The target was a polyketide cyclase from Pseudomonadota.

Target sequence: MGNMNLKIQRDFDFPIARVWDVLGDFGNIGWGAPGIQVDQIGTGPGMTRRLHMPGMEPIDEVLEAIDHSARRFSYTIPRGMPMPITNYRAEVELESLGDDRCRVHWGAVGDATGDFTGEQAAEILNGAYAQMLDALNAHLSQG

Starting nanobody, numbered sequentially along the chain: EVQLVESGGGVVQPGGSLRLSCVASRISFRLYKIAWYRQTPGNQRDWLATITLFGFTEYADSVKGRFTVSRDNAKNTVYLQMNSLRPEDTALYYCRDKLRDYWGQGTLVTVSS

Predicted complex (target, then binder):
């Protein structure tokens, strides 16, 4: 149970408030991948960001909790998970590194499926997280 | 037991185009991170391009602008579109599952007049 575990962090050369303006707007994820279309269903905890990618079933990411003062949120993926993981739960939290820098912490737990070990499933997820954080940096650099 | 299968190789004239395909021998073997390589006799396999599940791509400098990797997730298929082919592109072309380290047997591309 819970044999897939991942915790990563990445430093950004942007003020924490600016990074939180992007990440803390849960429905604002259209920058995250090529060709992505995002439907926002609801607002606040319980809301869904429905991700449409070419040739894939929609991915429903559901906001579990958000704390704007702590710059932390958690979410699940109850439907459409494209990676070999079930019971996925993730948490994102920002840490200030001074006026012009911050650190994004991104962790997840879940159960590996198919013929994947927990470590292999975490490796797939780590790749997706790294690409998302690269996309975030690119998005922030444009303005 | 699980094999990656390349197809689409053949003989083409310089300046021509080919599209290679990479599929898994089992339908349940989702292609998460696939890379294309090529090999000439007596040499190491050269990396050409990589594509991830969500469509992020990376290319070797030697093929940027001429080759495009793409995927169709509904068909569980990865493609390599090769344009403006040159005699130097003659090689055996492989796809590789980068996470589980599976390779196909290769598909031959010959660029000659």
């Amino acid at each position: 149970m819970g044999n897939m575990n991942l915790k990563i962090q990445r430093d950004f050369d942007f003020p924490i408030a600016r990074v939180w303006d992007v990440l803390g707007d849960f429905g604002n994820i259209g920058w995250g991948a090529p060709g992505i279309q995002v439907d926002q269903i609801g607002t606040g905890p319980g809301m869904t960001r429905r991700l449409h990618m070419p040739g894939m079933e929609p991915i429903d990411e559901v906001l579990e909790a958000i704390d704007h003062s702590a710059r932390r949120f958690s979410y699940t993926i109850p439907r459409g998970m494209p990676m070999p993981i079930t019971n996925y739960r993730a948490e994102v939290e920002l840490e200030s590194l001074g006026d012009d820098r911050c650190r994004v912490h991104w962790g997840a737990v879940g159960d590996a499926t198919g013929d994947f070990t927990g470590e292999q499933a975490a490796e797939i997820l780590n790749g997706a997280y790294a690409q998302m954080l690269d996309a975030l940096n690119a998005h922030l650099s444009q303005g | 037991e699980v094999q990656l299968v390349e197809s689409g190789g053949g003989v083409v004239q310089p300046g021509g185009s080919l599209r290679l395909s990479c599929v898994a021998s089992r339908i349940s073997f989702r292609l998460y991170k696939i890379a294309w390589y090529r090999q000439t006799p007596g040499n190491q396999r050269d990396w050409l391009a990589t594509i991830t599940l969500f469509g992020f791509t990376e290319y070797a400098d030697s093929v940027k602008g001429r080759f495009t990797v793409s995927r169709d997730n509904a068909k569980n298929t990865v493609y390599l579109q090769m344009n403006s082919l040159r005699p130097e592109d003659t090689a055996l072309y492989y796809c590789r599952d980068k996470l589980r380290d599976y390779w196909g047997q290769g598909t031959l591309v010959t660029v000659s007049s």

Nothing was measured experimentally; all structures and binding effects are computational predictions.

## Design 1

With p.Tyr32Lys and p.Leu99Pro, the design scored below the starting nanobody, which remained the parent. Binder Tyr32 in CDR1 had rested against target Met83, Pro84, Phe116 and Ile124, and binder Leu99 in CDR3 against target Glu123 and Ile124. The variant could not be placed reliably. Lysine may have suited this largely nonpolar surface poorly, and proline may have distorted CDR3.

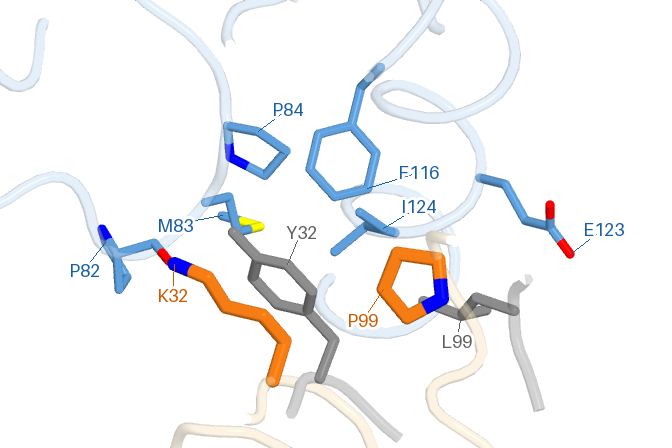
Swaps p.Tyr32Lys and p.Leu99Pro, with old side chains gray, new ones orange and target residues, including Met83, Phe116 and Ile124, blue. In every panel, a dashed line is a polar contact in that particular model; the description keeps to bonds found in a majority of the models.

## Design 2

Combining p.Tyr32Met with p.Arg100Thr gave a poorer predicted binder, whose position on the target was uncertain. Methionine kept position 32 hydrophobic but lacked the flat ring, while threonine was perhaps too short to reach target Phe116 as CDR3 Arg100 had.

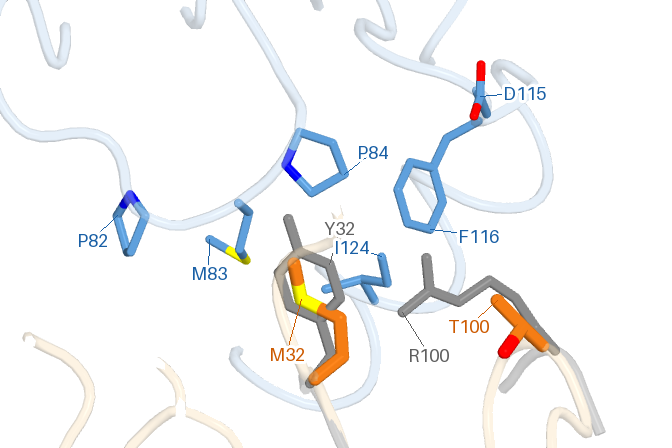
Swaps p.Tyr32Met and p.Arg100Thr beside target Met83, Asp115 and Phe116.

## Design 3

The pair p.Tyr32Met and p.Gly55Tyr came out behind in the prediction. Binder Gly55 in CDR2 had only grazed target Pro34. Without a dependable model of the complex, losing the ring at 32 could not be separated from adding bulk at 55.

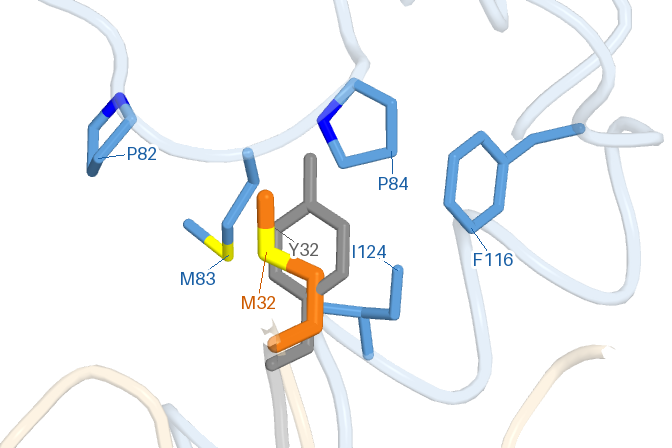
Swap p.Tyr32Met near target Met83, Pro84, Phe116 and Ile124.

## Design 4

With p.Gly55Phe and p.Phe56Tyr in CDR2, the modelled interface improved, and this design became the parent. Binder Phe55 made no consistent contact, and Tyr56 lay against only target Gln131, whereas its predecessor had also reached Ala33 and Pro34. These contacts did not explain the gain.

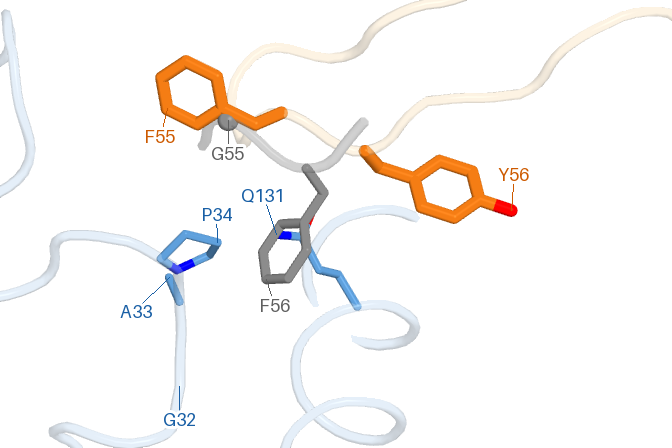
Swaps p.Gly55Phe and p.Phe56Tyr with target Gly32, Ala33, Pro34 and Gln131.

## Design 5

The swaps p.Tyr32Leu and p.Leu99Asn were predicted to be damaging. Both parent side chains had met target Phe116 and Ile124, and the backbone of binder Leu99 had hydrogen-bonded to target Gln120. No clear binding mode emerged; a smaller leucine and a polar asparagine plausibly covered the hydrophobic patch less well.

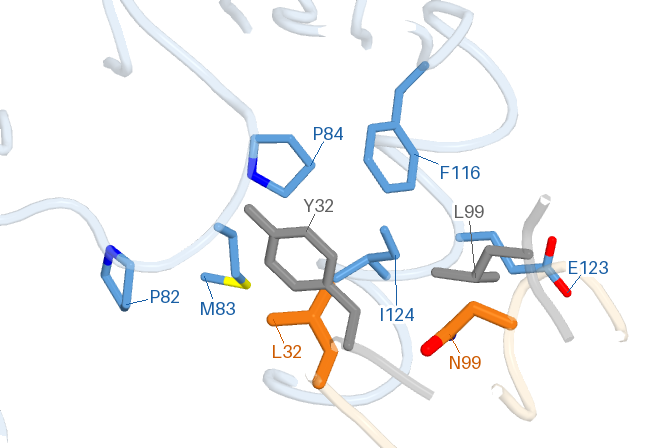
Swaps p.Tyr32Leu and p.Leu99Asn near target Pro84, Phe116 and Ile124.

## Design 6

Carrying p.Arg30Tyr and p.Phe54Arg, this design scored far below the parent. CDR1 Arg30 had hydrogen-bonded to the backbone of target Pro82, and CDR2 Phe54 had nestled among target Met53, Pro82, Met83 and Ala128. A charge among those nonpolar groups was probably costly, although the variant's placement was too uncertain to confirm this.

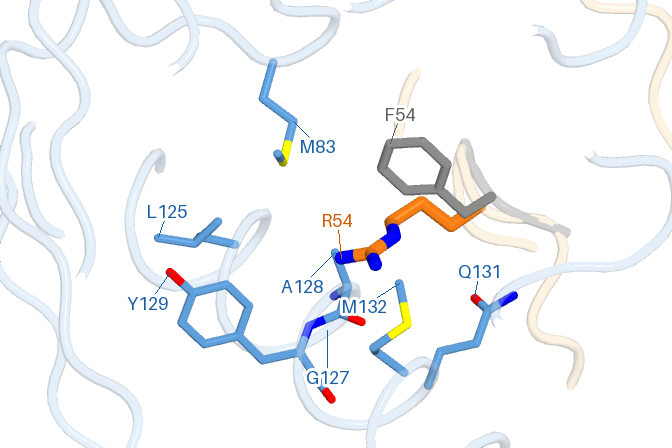
Swap p.Phe54Arg laid onto the parent's pose, with target Met83, Ala128 and Gln131.

## Design 7

The CDR1 swaps p.Arg30Met and p.Tyr32Lys made a much poorer predicted binder, with no trustworthy orientation on the target. Methionine's side chain could not replace the hydrogen bond to target Pro82, and lysine put a charge where a ring had covered target Pro84, Phe116 and Ile124. Either could have contributed.

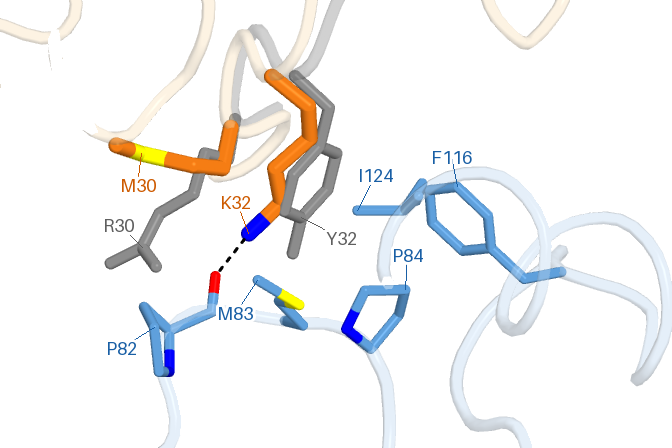
Swaps p.Arg30Met and p.Tyr32Lys beside target Pro82, Pro84 and Phe116.

## Design 8

After p.Tyr32Ser and p.Tyr56His, the modelled interface deteriorated sharply, and new contacts could not be assigned. Serine retained a hydroxyl but was presumably too small to span the target's hydrophobic patch. Histidine also shrank the ring that had leaned on target Gln131.

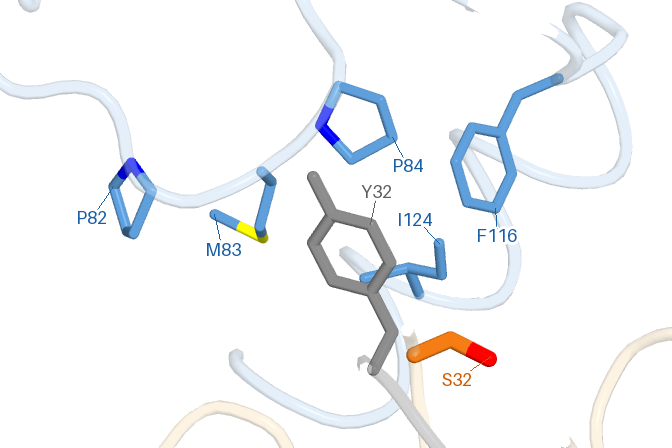
Swap p.Tyr32Ser with target Pro84, Phe116 and Ile124.

## Design 9

In CDR3, p.Arg100Lys and p.Tyr102Glu were predicted to be tolerated, scoring about level with the parent, which was kept. Binder Lys100 preserved the contact with target Phe116 and added a hydrogen bond to the backbone of target Asp115, suggesting that another long, positive side chain could serve. Binder position 102 had no lasting contact before or after.

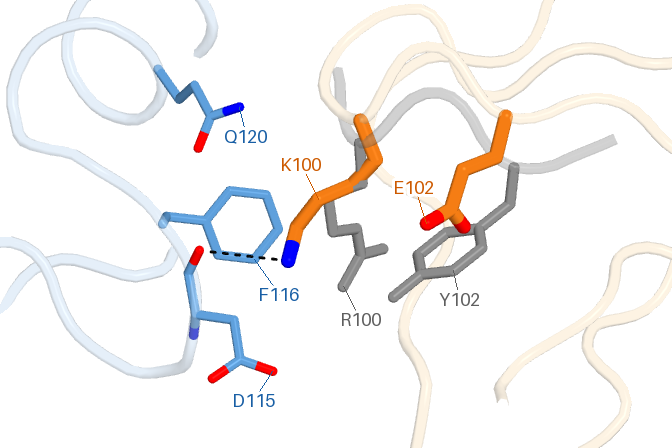
Swaps p.Arg100Lys and p.Tyr102Glu with target Asp115, Phe116 and Gln120.

## Design 10

The design with p.Arg30Phe and p.Leu53Trp came out far behind in the prediction. Both original residues had engaged target Pro82, the arginine by a hydrogen bond and the CDR2 leucine by packing. The model settled on no reliable arrangement; two bulky rings may have fitted poorly around that proline.

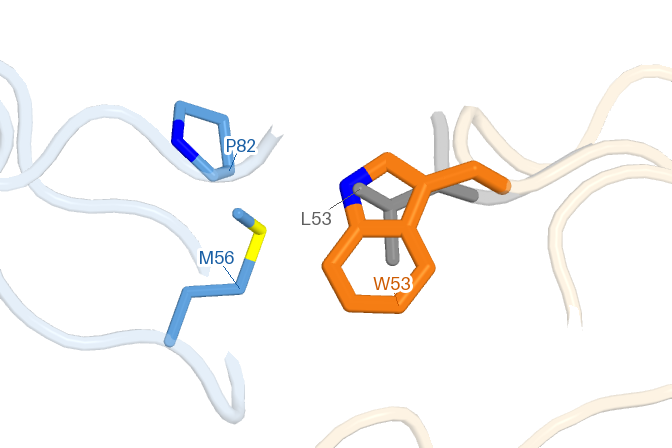
Swap p.Leu53Trp beside target Met56 and Pro82.

## Design 11

Introducing p.Phe29Leu and p.Leu99Ile produced a better predicted binder, which became the parent. CDR1 position 29 made no persistent contact in either form. Binder Ile99 still met target Phe116 and Ile124 and also lay against Gln120 and Glu123, though without the earlier hydrogen bond to Gln120. Elsewhere, binder Tyr56 gained a hydrogen bond to the backbone of target Gly32. Isoleucine's branching may have fitted the target helix better, but neither swap was tested alone.

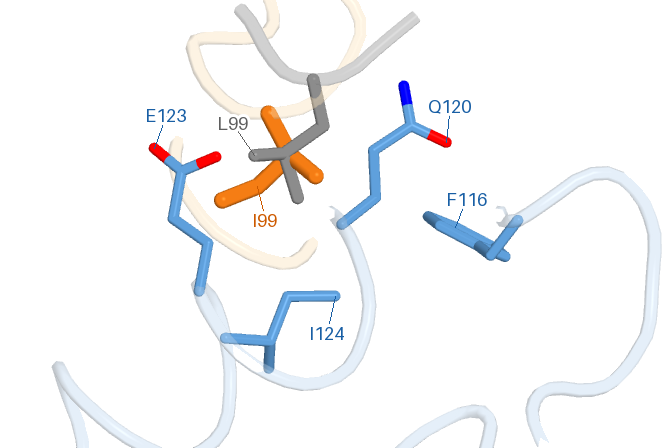
Swap p.Leu99Ile with target Phe116, Gln120, Glu123 and Ile124.

## Design 12

Together, p.Arg30Ser and p.Phe54Tyr were predicted to be severely damaging. Binder Ser30 lost arginine's marginal contacts with target Met56 and Pro82. The ring at 54 left target Met53 and Pro82 and lay against Ala128 and Gln131, perhaps because its new hydroxyl did not suit the nonpolar site. Binder Phe55 also lost target Pro54, and binder Tyr56 its bond to target Gly32. A new hydrogen bond from binder Tyr32 to target Pro82 and a salt bridge from binder Arg100 to target Asp115 did not compensate.

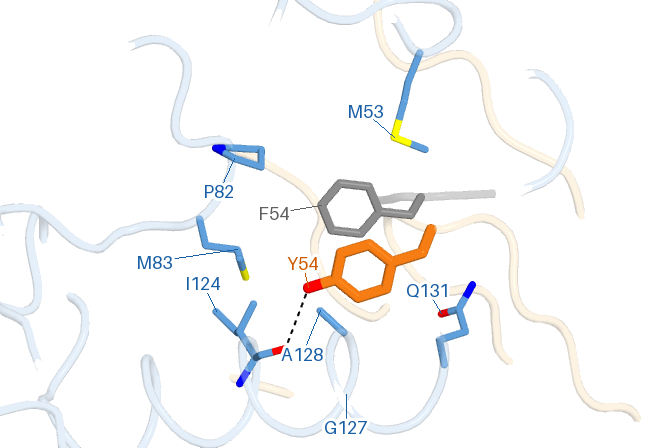
Swap p.Phe54Tyr among target Met53, Pro82, Ala128 and Gln131.

## Design 13

With p.Tyr32Arg and p.Phe55Trp, the design scored far below the parent, and its binding geometry was unresolved. Arginine probably matched the nonpolar surroundings of binder position 32 poorly, while tryptophan enlarged a side chain that had rested on target Met53 and Pro54.

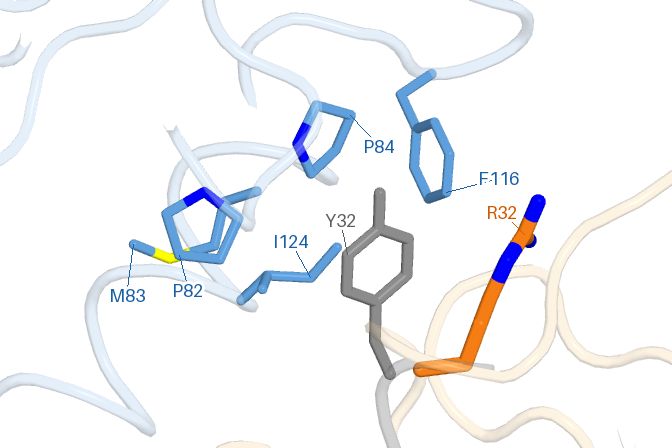
Swap p.Tyr32Arg near target Met83, Pro84, Phe116 and Ile124.

## Design 14

The swaps p.Arg30His and p.Thr52Ala left the prediction essentially unchanged, so the parent stayed. Binder position 30 brushed target Phe116 instead of Met56 and Pro82, and CDR2 position 52 lost a faint contact with target Gln131. The backbone of binder Leu53 gained a hydrogen bond to that glutamine, possibly offsetting the lost contacts of binder Tyr56 and Asn73 with target Gly32 and Gly55, respectively.

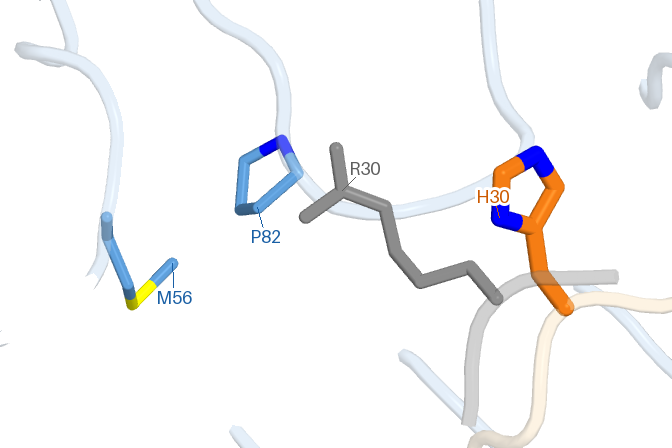
Swap p.Arg30His with target Met56 and Pro82.

## Design 15

The combination of p.Phe55Ile and p.Tyr56Asp came out ahead in the prediction and became the parent. Binder position 55 gave up target Met53 and Pro54 and only skimmed Gln131. Binder Asp56 stayed against target Gln131 but lacked tyrosine's contacts with Gly32 and Pro34. Meanwhile, binder Tyr32 gained a hydrogen bond to the backbone of target Pro82, and binder Arg100 a salt bridge with target Asp115. Smaller CDR2 side chains may have let the nanobody settle differently, but both bonds had also appeared in design 12, so they did not guarantee a gain.

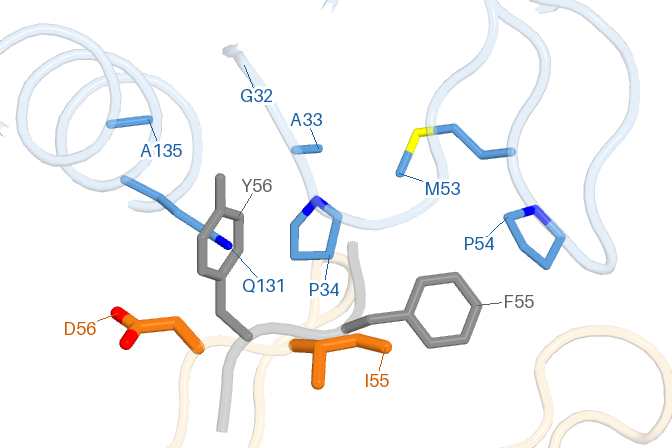
Swaps p.Phe55Ile and p.Tyr56Asp with target Pro34, Met53, Pro54 and Gln131.

## Design 16

With p.Tyr32Lys and p.Arg100Lys, the modelled interface deteriorated greatly, leaving no credible placement. Lysine at 100 had been tolerated in design 9, which pointed to the loss of binder Tyr32's ring and hydrogen bond as the likelier cause. That earlier parent, however, had lacked the salt bridge to target Asp115.

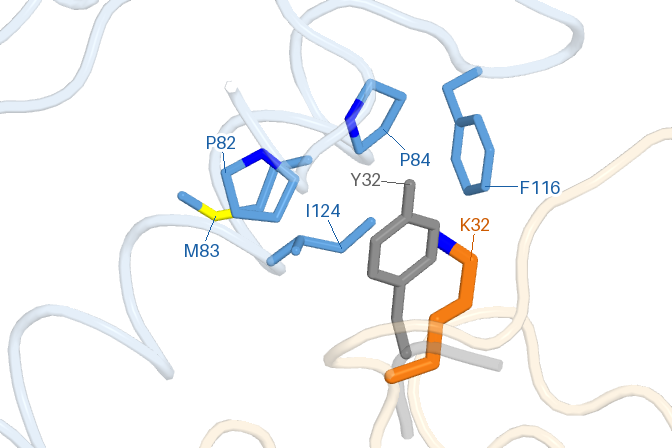
Swap p.Tyr32Lys beside target Pro82, Met83, Phe116 and Ile124.

## What the predictions favored

Design 15 was the best overall, carrying p.Phe29Leu, p.Gly55Ile, p.Phe56Asp and p.Leu99Ile relative to the start. It scored far above the starting nanobody, and its interface was predicted with moderate confidence.

Final sequence: EVQLVESGGGVVQPGGSLRLSCVASRISLRLYKIAWYRQTPGNQRDWLATITLFIDTEYADSVKGRFTVSRDNAKNTVYLQMNSLRPEDTALYYCRDKIRDYWGQGTLVTVSS

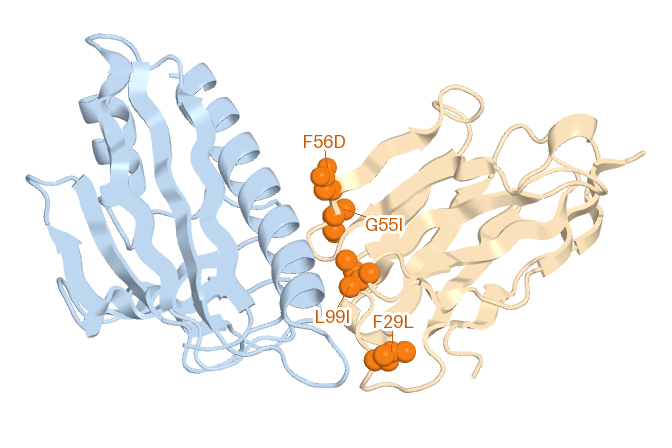
The final complex, with the target pale blue, the binder pale orange and side chains that differ from the start as orange spheres.

The predictions favored nonpolar coverage of the target by three binder residues: Tyr32 on Met83, Pro84, Phe116 and Ile124; Phe54 on Met53, Pro82 and Ala128; and a branched aliphatic Ile99 on Phe116 and the helix bearing Gln120, Glu123 and Ile124. Around them, binder Arg30 and Leu53 met target Pro82, framework Asn73 met target Gly55 and Met56, and a long, positive side chain at binder position 100 reached target Asp115 and Phe116. Binder positions 55 and 56 accepted varied chemistry, faring best as isoleucine and aspartate.

Because swaps always came in pairs, single-position preferences remained inferences. The predictions argued most consistently against replacing binder Tyr32, whether with a charged, small or aliphatic residue. They also disfavored designs with a charge or hydroxyl at binder position 54, tryptophan at 53, or proline or asparagine at 99.